The starting design is a nanobody, a single antibody domain, and it has no well-defined position on its target, a DUF4242 domain-containing protein from a Chloroflexota bacterium. All structures and outcomes here are computed, and none has been measured in an experiment.

Target sequence: MARFMCESYPIGIERNQLAATVDNAREIAAEMRAAGVLVNLLSSTFVPADDALFCVVEAPSDAEVISLGKRSGLQFAHVVEAFDVSTEAQTSRRE

Starting nanobody: QVQLVESGGGLVQPGRSLRLSCAASGYTVSEYLMAWYRQAPGKQRELVASIYTTGKTYYADSVKGRFTISRDNGKNTVYLQMNSLKPEDTAVYYCNVGLEDYWGQGTQVTVSS

Co-folded model of the target and the binder:
């Protein structure tokens, strides 16, 4: 499993629709996992100054990440492998 | 390969209705976010309505309450029911899969008295 930083530039999409699109992406990821495809949408963060949505996705490869983006309408313009950098005593999430 | 064919456009008077159809091949419409966009002359293309894989829908404020997006999975077709049409709705309407930057010919809707 690897983590991917994914960038979207949701042109022509209202902010309230963006939330619905992200919620739909989480539902699609759940359906993919139920079908044996290990893909998780870990976070989504919108940066208004750049009109950019940043998502962290966990998957076996970028192919599953691209499929999630296409099905959900997130349309990831960039998908690159990424790693967490933590300054706390432990990363807080249960793995 | 994706092929999306829009139809159902025409010239109508204000207050009338039209139903647009988008016949899809190469994709199963229930597995993707499907959308209608429109582009008026001299304007940027804008998102009008979306239907998510779950069946949840979204509408631009300018069409909310007047337009309805739906799909028929048996016919692999997406519809846009447009009621109470206004001159401002005049545009070429495009069907879209997954919000991809791929556009066919579209179907012209003209609302004028």
């Amino acid at each position: 499993m690897a983590r991917f930083m994914c960038e979207s530039y949701p042109i022509g999409i209202e902010r309230n629709q963006l939330a619905a699109t992200v919620d739909n992406a989480r539902e699609i990821a759940a359906e993919m996992r139920a079908a044996g495809v290990l893909v998780n949408l870990l976070s989504s963060t919108f940066v208004p100054a750049d009109d950019a949505l940043f998502c962290v996705v966990e998957a076996p490869s970028d192919a599953e990440v691209i499929s999630l983006g296409k099905r959900s309408g997130l349309q990831f313009a960039h998908v690159v492998e990424a790693f967490d950098v933590s300054t706390e005593a432990q990363t807080s999430r249960r793995e | 390969q994706v092929q999306l064919v829009e139809s159902g456009g025409g010239l109508v008077q204000p207050g009338r209705s039209l139903r647009l159809s988008c016949a899809a091949s190469g994709y199963t419409v229930s597995e993707y976010l499907m959308a209608w966009y429109r582009q008026a002359p001299g304007k940027q293309r804008e998102l009008v309505a979306s239907i998510y894989t779950t069946g949840k829908t979204y509408y631009a404020d300018s069409v909310k309450g007047r337009f309805t997006i739906s799909r028929d999975n048996g016919k692999n077709t997406v519809y846009l029911q447009m009621n109470s049409l206004k001159p401002e709705d005049t545009a070429v309407y495009y069907c879209n899969v997954g919000l991809e930057d791929y556009w066919g010919q579209g179907t012209q809707v003209t609302v004028s008295s």

Residues are numbered sequentially along each chain, not by an antibody scheme. Every mutation is made in the nanobody, and each step is compared with the running best, initially the starting design.

## Step 1: positions 98 and 99

Mutating glycine 98 to alanine and leucine 99 to asparagine, both in the CDR3 loop, is expected to reduce affinity. Neither design settles into a reliable pose, so contacts cannot explain the difference. Both mutations are dropped.

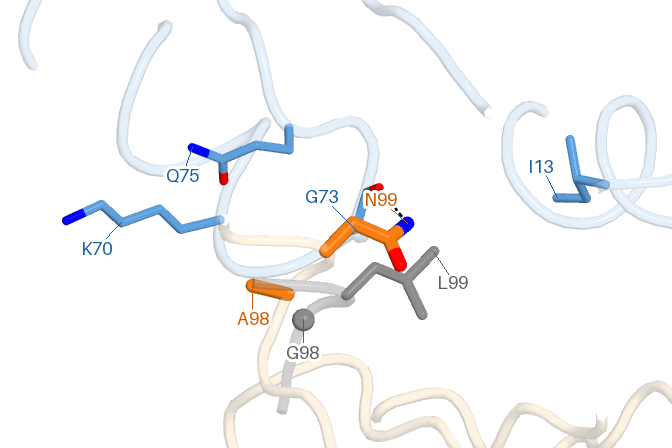
Glycine 98 to alanine and leucine 99 to asparagine, with old side chains in gray, new ones in orange, and target Ile13, Lys70, Gly73 and Gln75 in blue. These views use one predicted model apiece and draw its polar contacts as dashes; the text goes by what most predictions agree on, which may be fewer bonds.

## Step 2: positions 54 and 58

Changing threonine 54 to serine and tyrosine 58 to serine, in CDR2, gives a large predicted gain. A defined pose appears, with Ser54 grazing the target's Glu27 and Ser58 lightly touching its Gln17 and Ala20, all helical residues. Such faint contacts suggest that the benefit comes from removing bulk, though this step cannot separate the two mutations. Both enter the running best.

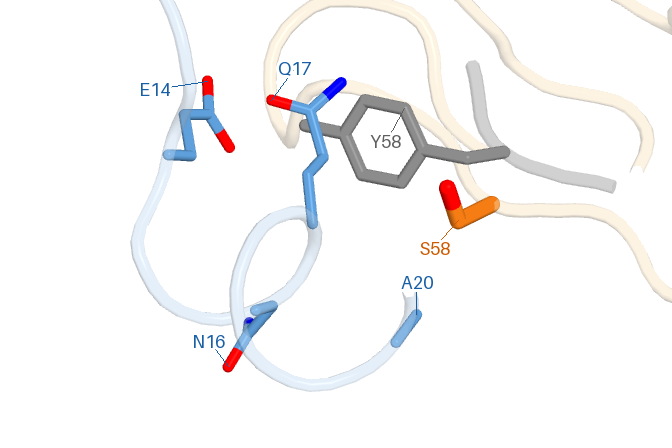
Tyrosine 58 to serine, with target Glu14, Asn16, Gln17 and Ala20.

## Step 3: position 100

With glutamate 100 to tyrosine in CDR3, predicted binding is essentially unchanged. Glu100 only brushes the target's Gln75, whereas the tyrosine packs against it and forms a hydrogen bond. The nanobody's Tyr32 also comes to rest on target Arg71. Extra contacts need not add up to a better interface, and Glu100 stays.

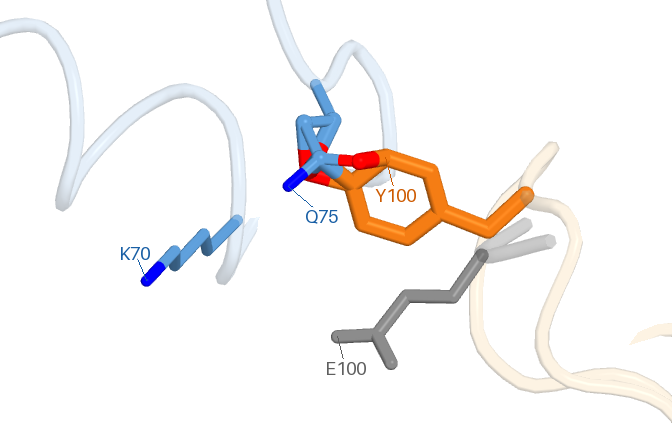
Glutamate 100 to tyrosine, with target Lys70 and Gln75.

## Step 4: position 52

Tyrosine 52 to phenylalanine, in CDR2, is computed to be favorable. Both rings lie against the target's helical Ala20, Thr21 and Asn24, but phenylalanine lacks the hydroxyl that hydrogen-bonds to Thr21. Burying a hydroxyl means stripping water from it, and that bond may not repay the cost. Phe52 is carried forward.

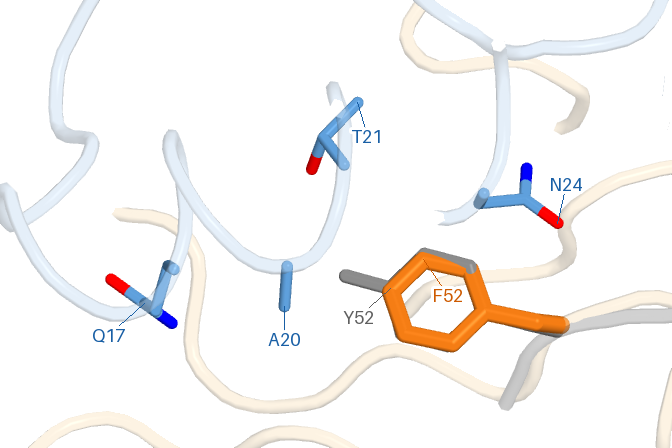
Tyrosine 52 to phenylalanine, with target Gln17, Ala20, Thr21 and Asn24.

## Step 5: positions 53 and 98

Together, threonine 53 to isoleucine and glycine 98 to glutamate cause a large predicted loss. In CDR2, Thr53 grazes the target's Asn24 and Ile28, while isoleucine grazes Ile28 and Arg71. Position 98 keeps its backbone hydrogen bond to target Gln75, but the neighboring Leu99 no longer packs against target Gly73. This pairing alone cannot show which mutation is responsible, and neither is kept.

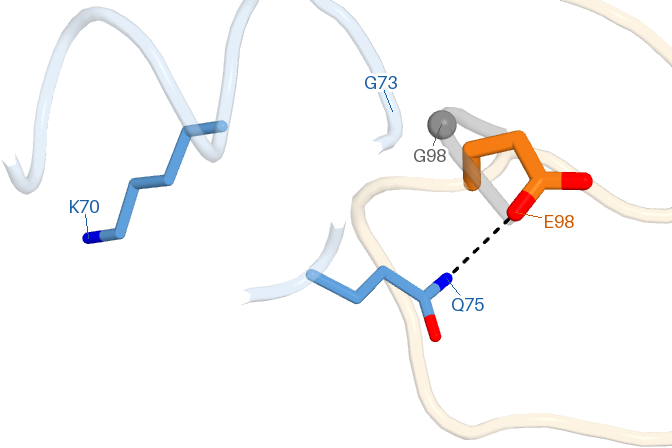
Glycine 98 to glutamate, with target Lys70, Gly73 and Gln75.

## Step 6: position 97

Predicted binding is weaker after valine 97 to serine, at the base of CDR3. The valine has no lasting target contact, and the serine only skims target Gln75. Meanwhile, the nanobody's Leu99 shifts from target Gly73 to Lys70. Val97 may support the loop's shape, and it is retained.

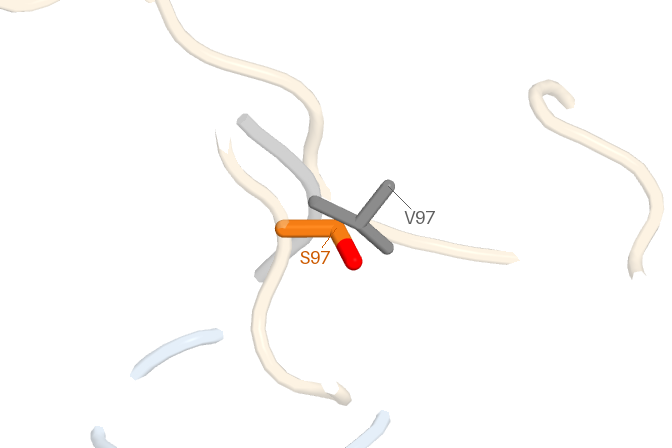
Valine 97 to serine, with no target residue near enough to be drawn.

## Step 7: positions 52 and 99

Phenylalanine 52 to tryptophan with leucine 99 to proline is expected to reduce affinity sharply. The model no longer places the nanobody reliably, leaving no clear replacement for Phe52 on the target helix or Leu99 on target Gly73. A larger ring might crowd the helix, and proline might distort CDR3. The pair is discarded.

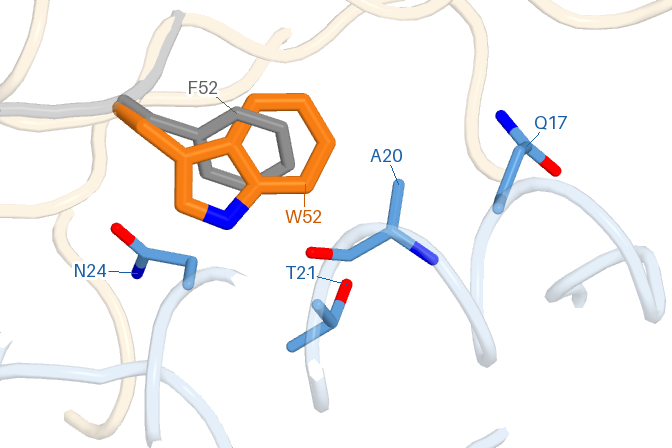
Phenylalanine 52 to tryptophan, with the variant laid onto the earlier design's pose beside target Gln17, Ala20, Thr21 and Asn24.

## Step 8: position 58

For serine 58 to phenylalanine, the predicted effect is strongly negative. Ser58 sits lightly against the target's Asn16, Gln17 and Ala20, and with the ring in its place no dependable pose remains. There is probably too little room beside this helix, so the serine stays.

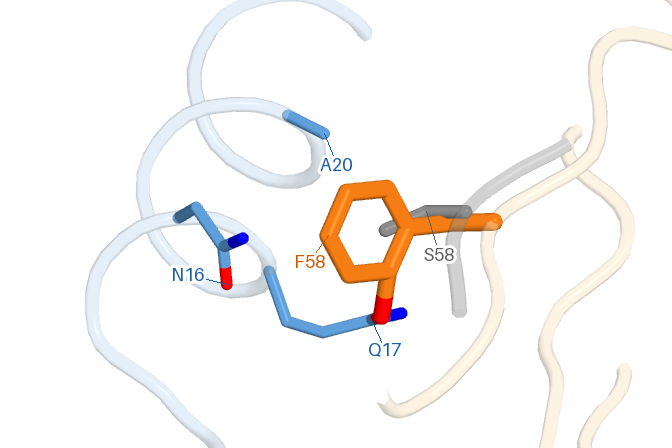
Serine 58 to phenylalanine, with target Asn16, Gln17 and Ala20.

## Step 9: position 99

Leucine 99 to phenylalanine is computed to be unfavorable. The leucine packs against target Gly73, whereas the ring lies on Lys70, and the nanobody's framework Glu46 gains contact with target Gly12. Glycine leaves the backbone exposed for close packing, which leucine may exploit better than a rigid ring. Leu99 remains.

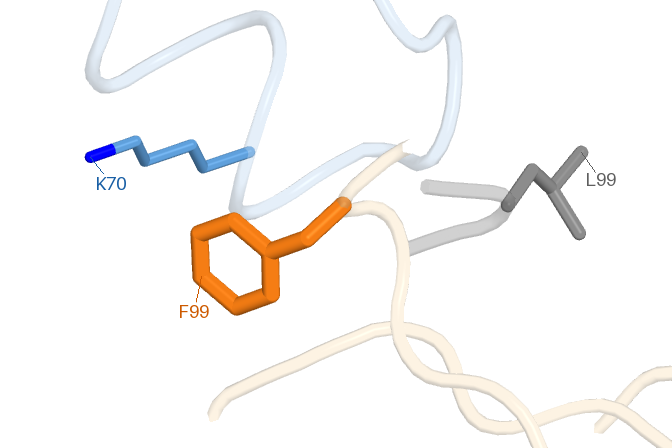
Leucine 99 to phenylalanine, with the old binder laid onto the new pose beside target Lys70.

## Step 10: position 58

Serine 58 to methionine brings a large predicted loss. The light contacts with the target's Asn16, Gln17 and Ala20 give way to an uncertain pose. Methionine is flexible yet fares as phenylalanine does, which suggests a problem with size or hydrophobicity beyond ring shape. Ser58 is kept.

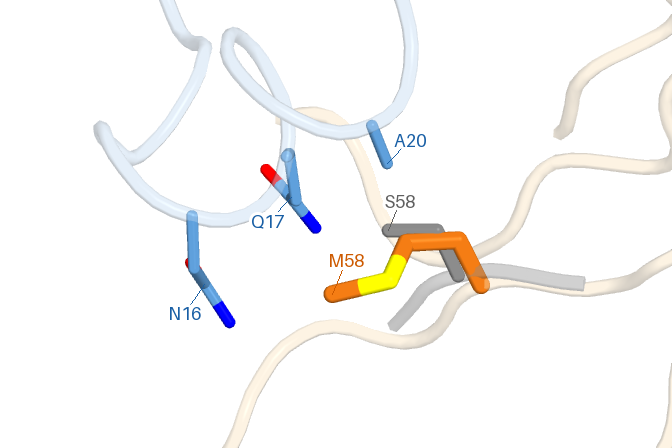
Serine 58 to methionine, with target Asn16, Gln17 and Ala20.

## Step 11: position 100

Glutamate 100 to tyrosine, now alongside Phe52, makes predicted binding much weaker. Both side chains pack against target Gln75, and the tyrosine's hydrogen bond from step 3 is absent. These contacts do not explain so large a drop. Glu100 stays, and a mutation that is neutral in one background evidently need not be in another.

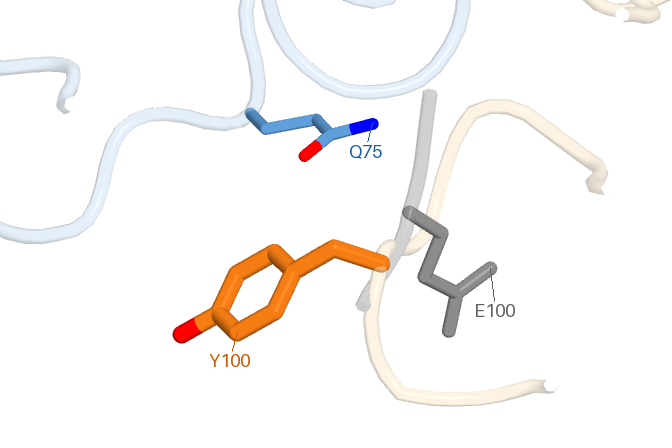
Glutamate 100 to tyrosine, with target Gln75.

## Step 12: position 98

The predicted effect of glycine 98 to threonine is strongly negative. The backbone hydrogen bond to target Gln75 disappears, and Thr98 packs against target Gly73 while Leu99 loses that contact. Threonine branches close to the backbone and may force the loop out of alignment. It is not adopted.

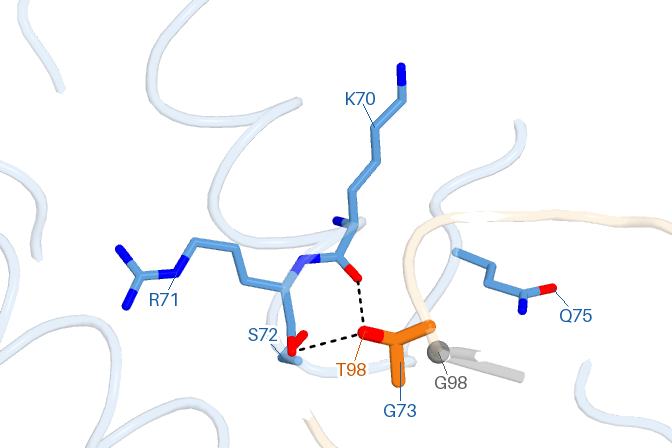
Glycine 98 to threonine, with target Lys70, Arg71, Ser72, Gly73 and Gln75.

## Step 13: positions 52 and 99

Combining phenylalanine 52 to asparagine with leucine 99 to threonine is computed to be highly unfavorable. Smaller polar side chains replace the hydrophobic ones resting on the target helix and on its Gly73, and the pose becomes undefined. Lost packing is a plausible cause, though either site could be responsible. The running best is unchanged.

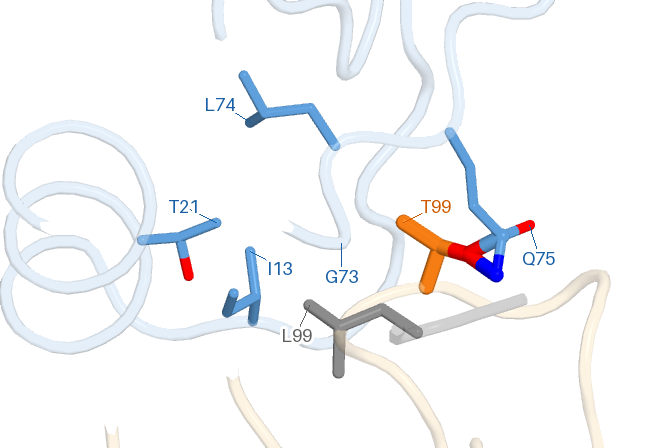
Leucine 99 to threonine, with target Ile13, Thr21, Gly73, Leu74 and Gln75.

## Step 14: position 98

Glycine 98 to arginine is expected to reduce affinity greatly. Arg98 keeps the backbone hydrogen bond to target Gln75 and adds a hydrogen bond to target Thr21, but Leu99 moves from target Gly73 to Lys70. That shift, or a positive charge near the lysine, may outweigh the new bond. The arginine is dropped.

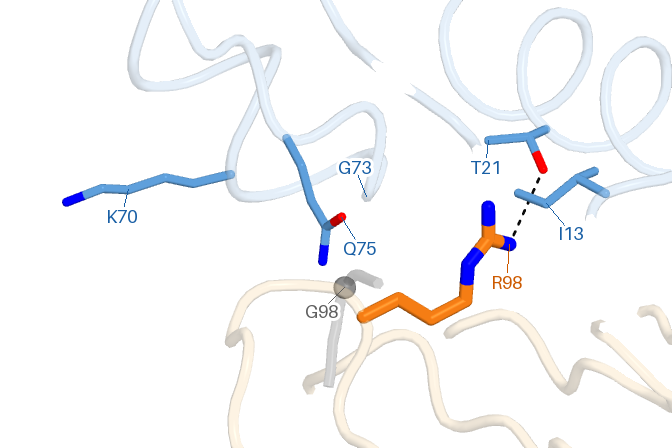
Glycine 98 to arginine, with target Ile13, Thr21, Lys70, Gly73 and Gln75.

## Step 15: positions 52 and 99

A large predicted loss follows phenylalanine 52 to isoleucine with leucine 99 to proline. No reliable pose emerges. Isoleucine is hydrophobic but lacks the flat face that Phe52 lays on the target helix. Since step 7 also includes Pro99, the proline could account for both results. Neither mutation is retained.

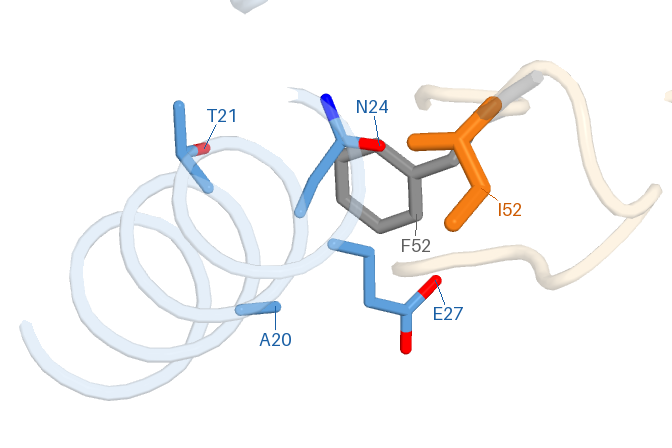
Phenylalanine 52 to isoleucine, with the variant laid onto the earlier design's pose beside target Ala20, Thr21, Asn24 and Glu27.

## Step 16: position 58

Serine 58 to tyrosine restores the original residue, and predicted binding is far weaker. The pose that holds Ser58 by the target's Asn16, Gln17 and Ala20 is lost even with Ser54 present, suggesting that removing Tyr58 is important to step 2. Tyrosine's hydroxyl does not help, so bulk is the likelier obstacle. Ser58 stays.

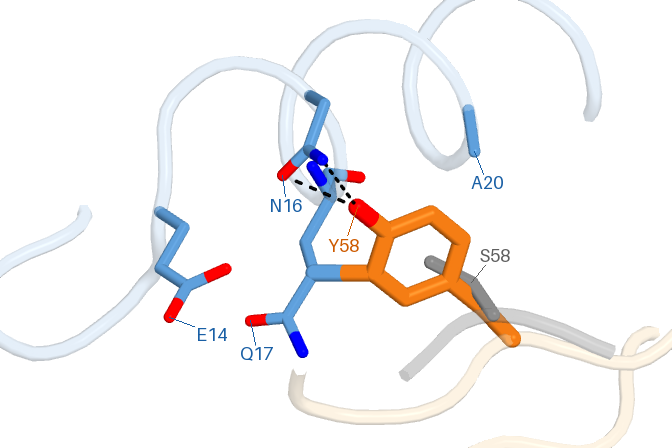
Serine 58 to tyrosine, with target Glu14, Asn16, Gln17 and Ala20.

## Step 17: position 98

On its own, glycine 98 to glutamate is expected to enhance affinity greatly. Glu98 keeps the backbone hydrogen bond to target Gln75, packs against target Lys70 and forms a salt bridge with it. The nanobody's Glu100 now pairs with that lysine too, and Leu99 stays on target Gly73. Complementary charge without loss of packing probably explains the result, which also points to Ile53 as the liability in step 5. Glu98 joins the running best.

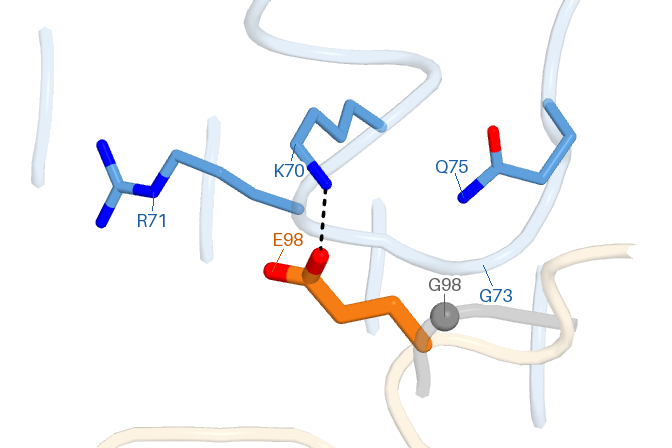
Glycine 98 to glutamate, with target Lys70, Arg71, Gly73 and Gln75.

## What this target favors

The best design overall carries Phe52, Ser54, Ser58 and Glu98. It has a confidently modelled interface, and its predicted binding is far stronger than that of the starting design.

Final nanobody: QVQLVESGGGLVQPGRSLRLSCAASGYTVSEYLMAWYRQAPGKQRELVASIFTSGKTSYADSVKGRFTISRDNGKNTVYLQMNSLKPEDTAVYYCNVELEDYWGQGTQVTVSS

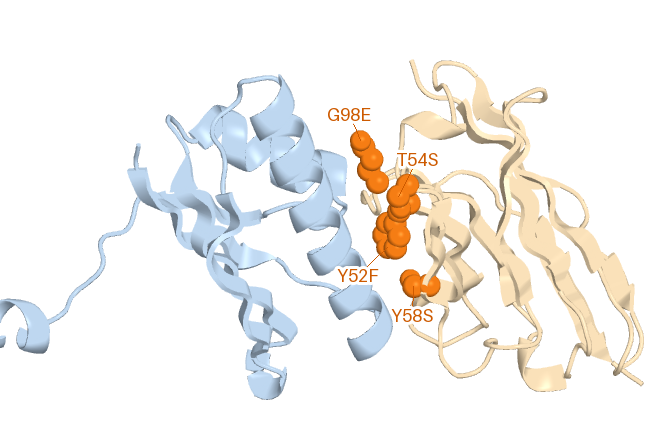
The whole final complex, with the target in pale blue, the binder in pale orange and the side chains that differ from the start as orange spheres.

Along the target helix, the predictions favor phenylalanine at binder position 52, packing on Ala20, Thr21 and Asn24, and a small residue such as serine at 58. The contribution of Ser54 is never isolated. Nearby, the binder's Lys56 forms a salt bridge with target Glu27, and its Tyr59 makes a backbone hydrogen bond to target Asn16.

The framework also carries part of the modelled interface. Binder Gln44 packs against target Ile11, while Leu47 rests on target Ile13 and Gln17 and makes backbone hydrogen bonds to Gly12 and Gln17. Binder Asp61 has a backbone hydrogen bond to target Glu14, although both Asp61 and Glu46 place like charges near that residue. These positions are untested.

In CDR3, the predictions favor glutamates at 98 and 100 facing target Lys70, a backbone hydrogen bond from 98 to target Gln75, and leucine at 99 against target Gly73, with valine retained at 97. They disfavor bulk at 58, threonine or arginine at 98, phenylalanine at 99 and probably isoleucine at 53. Every variant that moves Leu99 off Gly73 shows a predicted loss, even when it gains contacts elsewhere.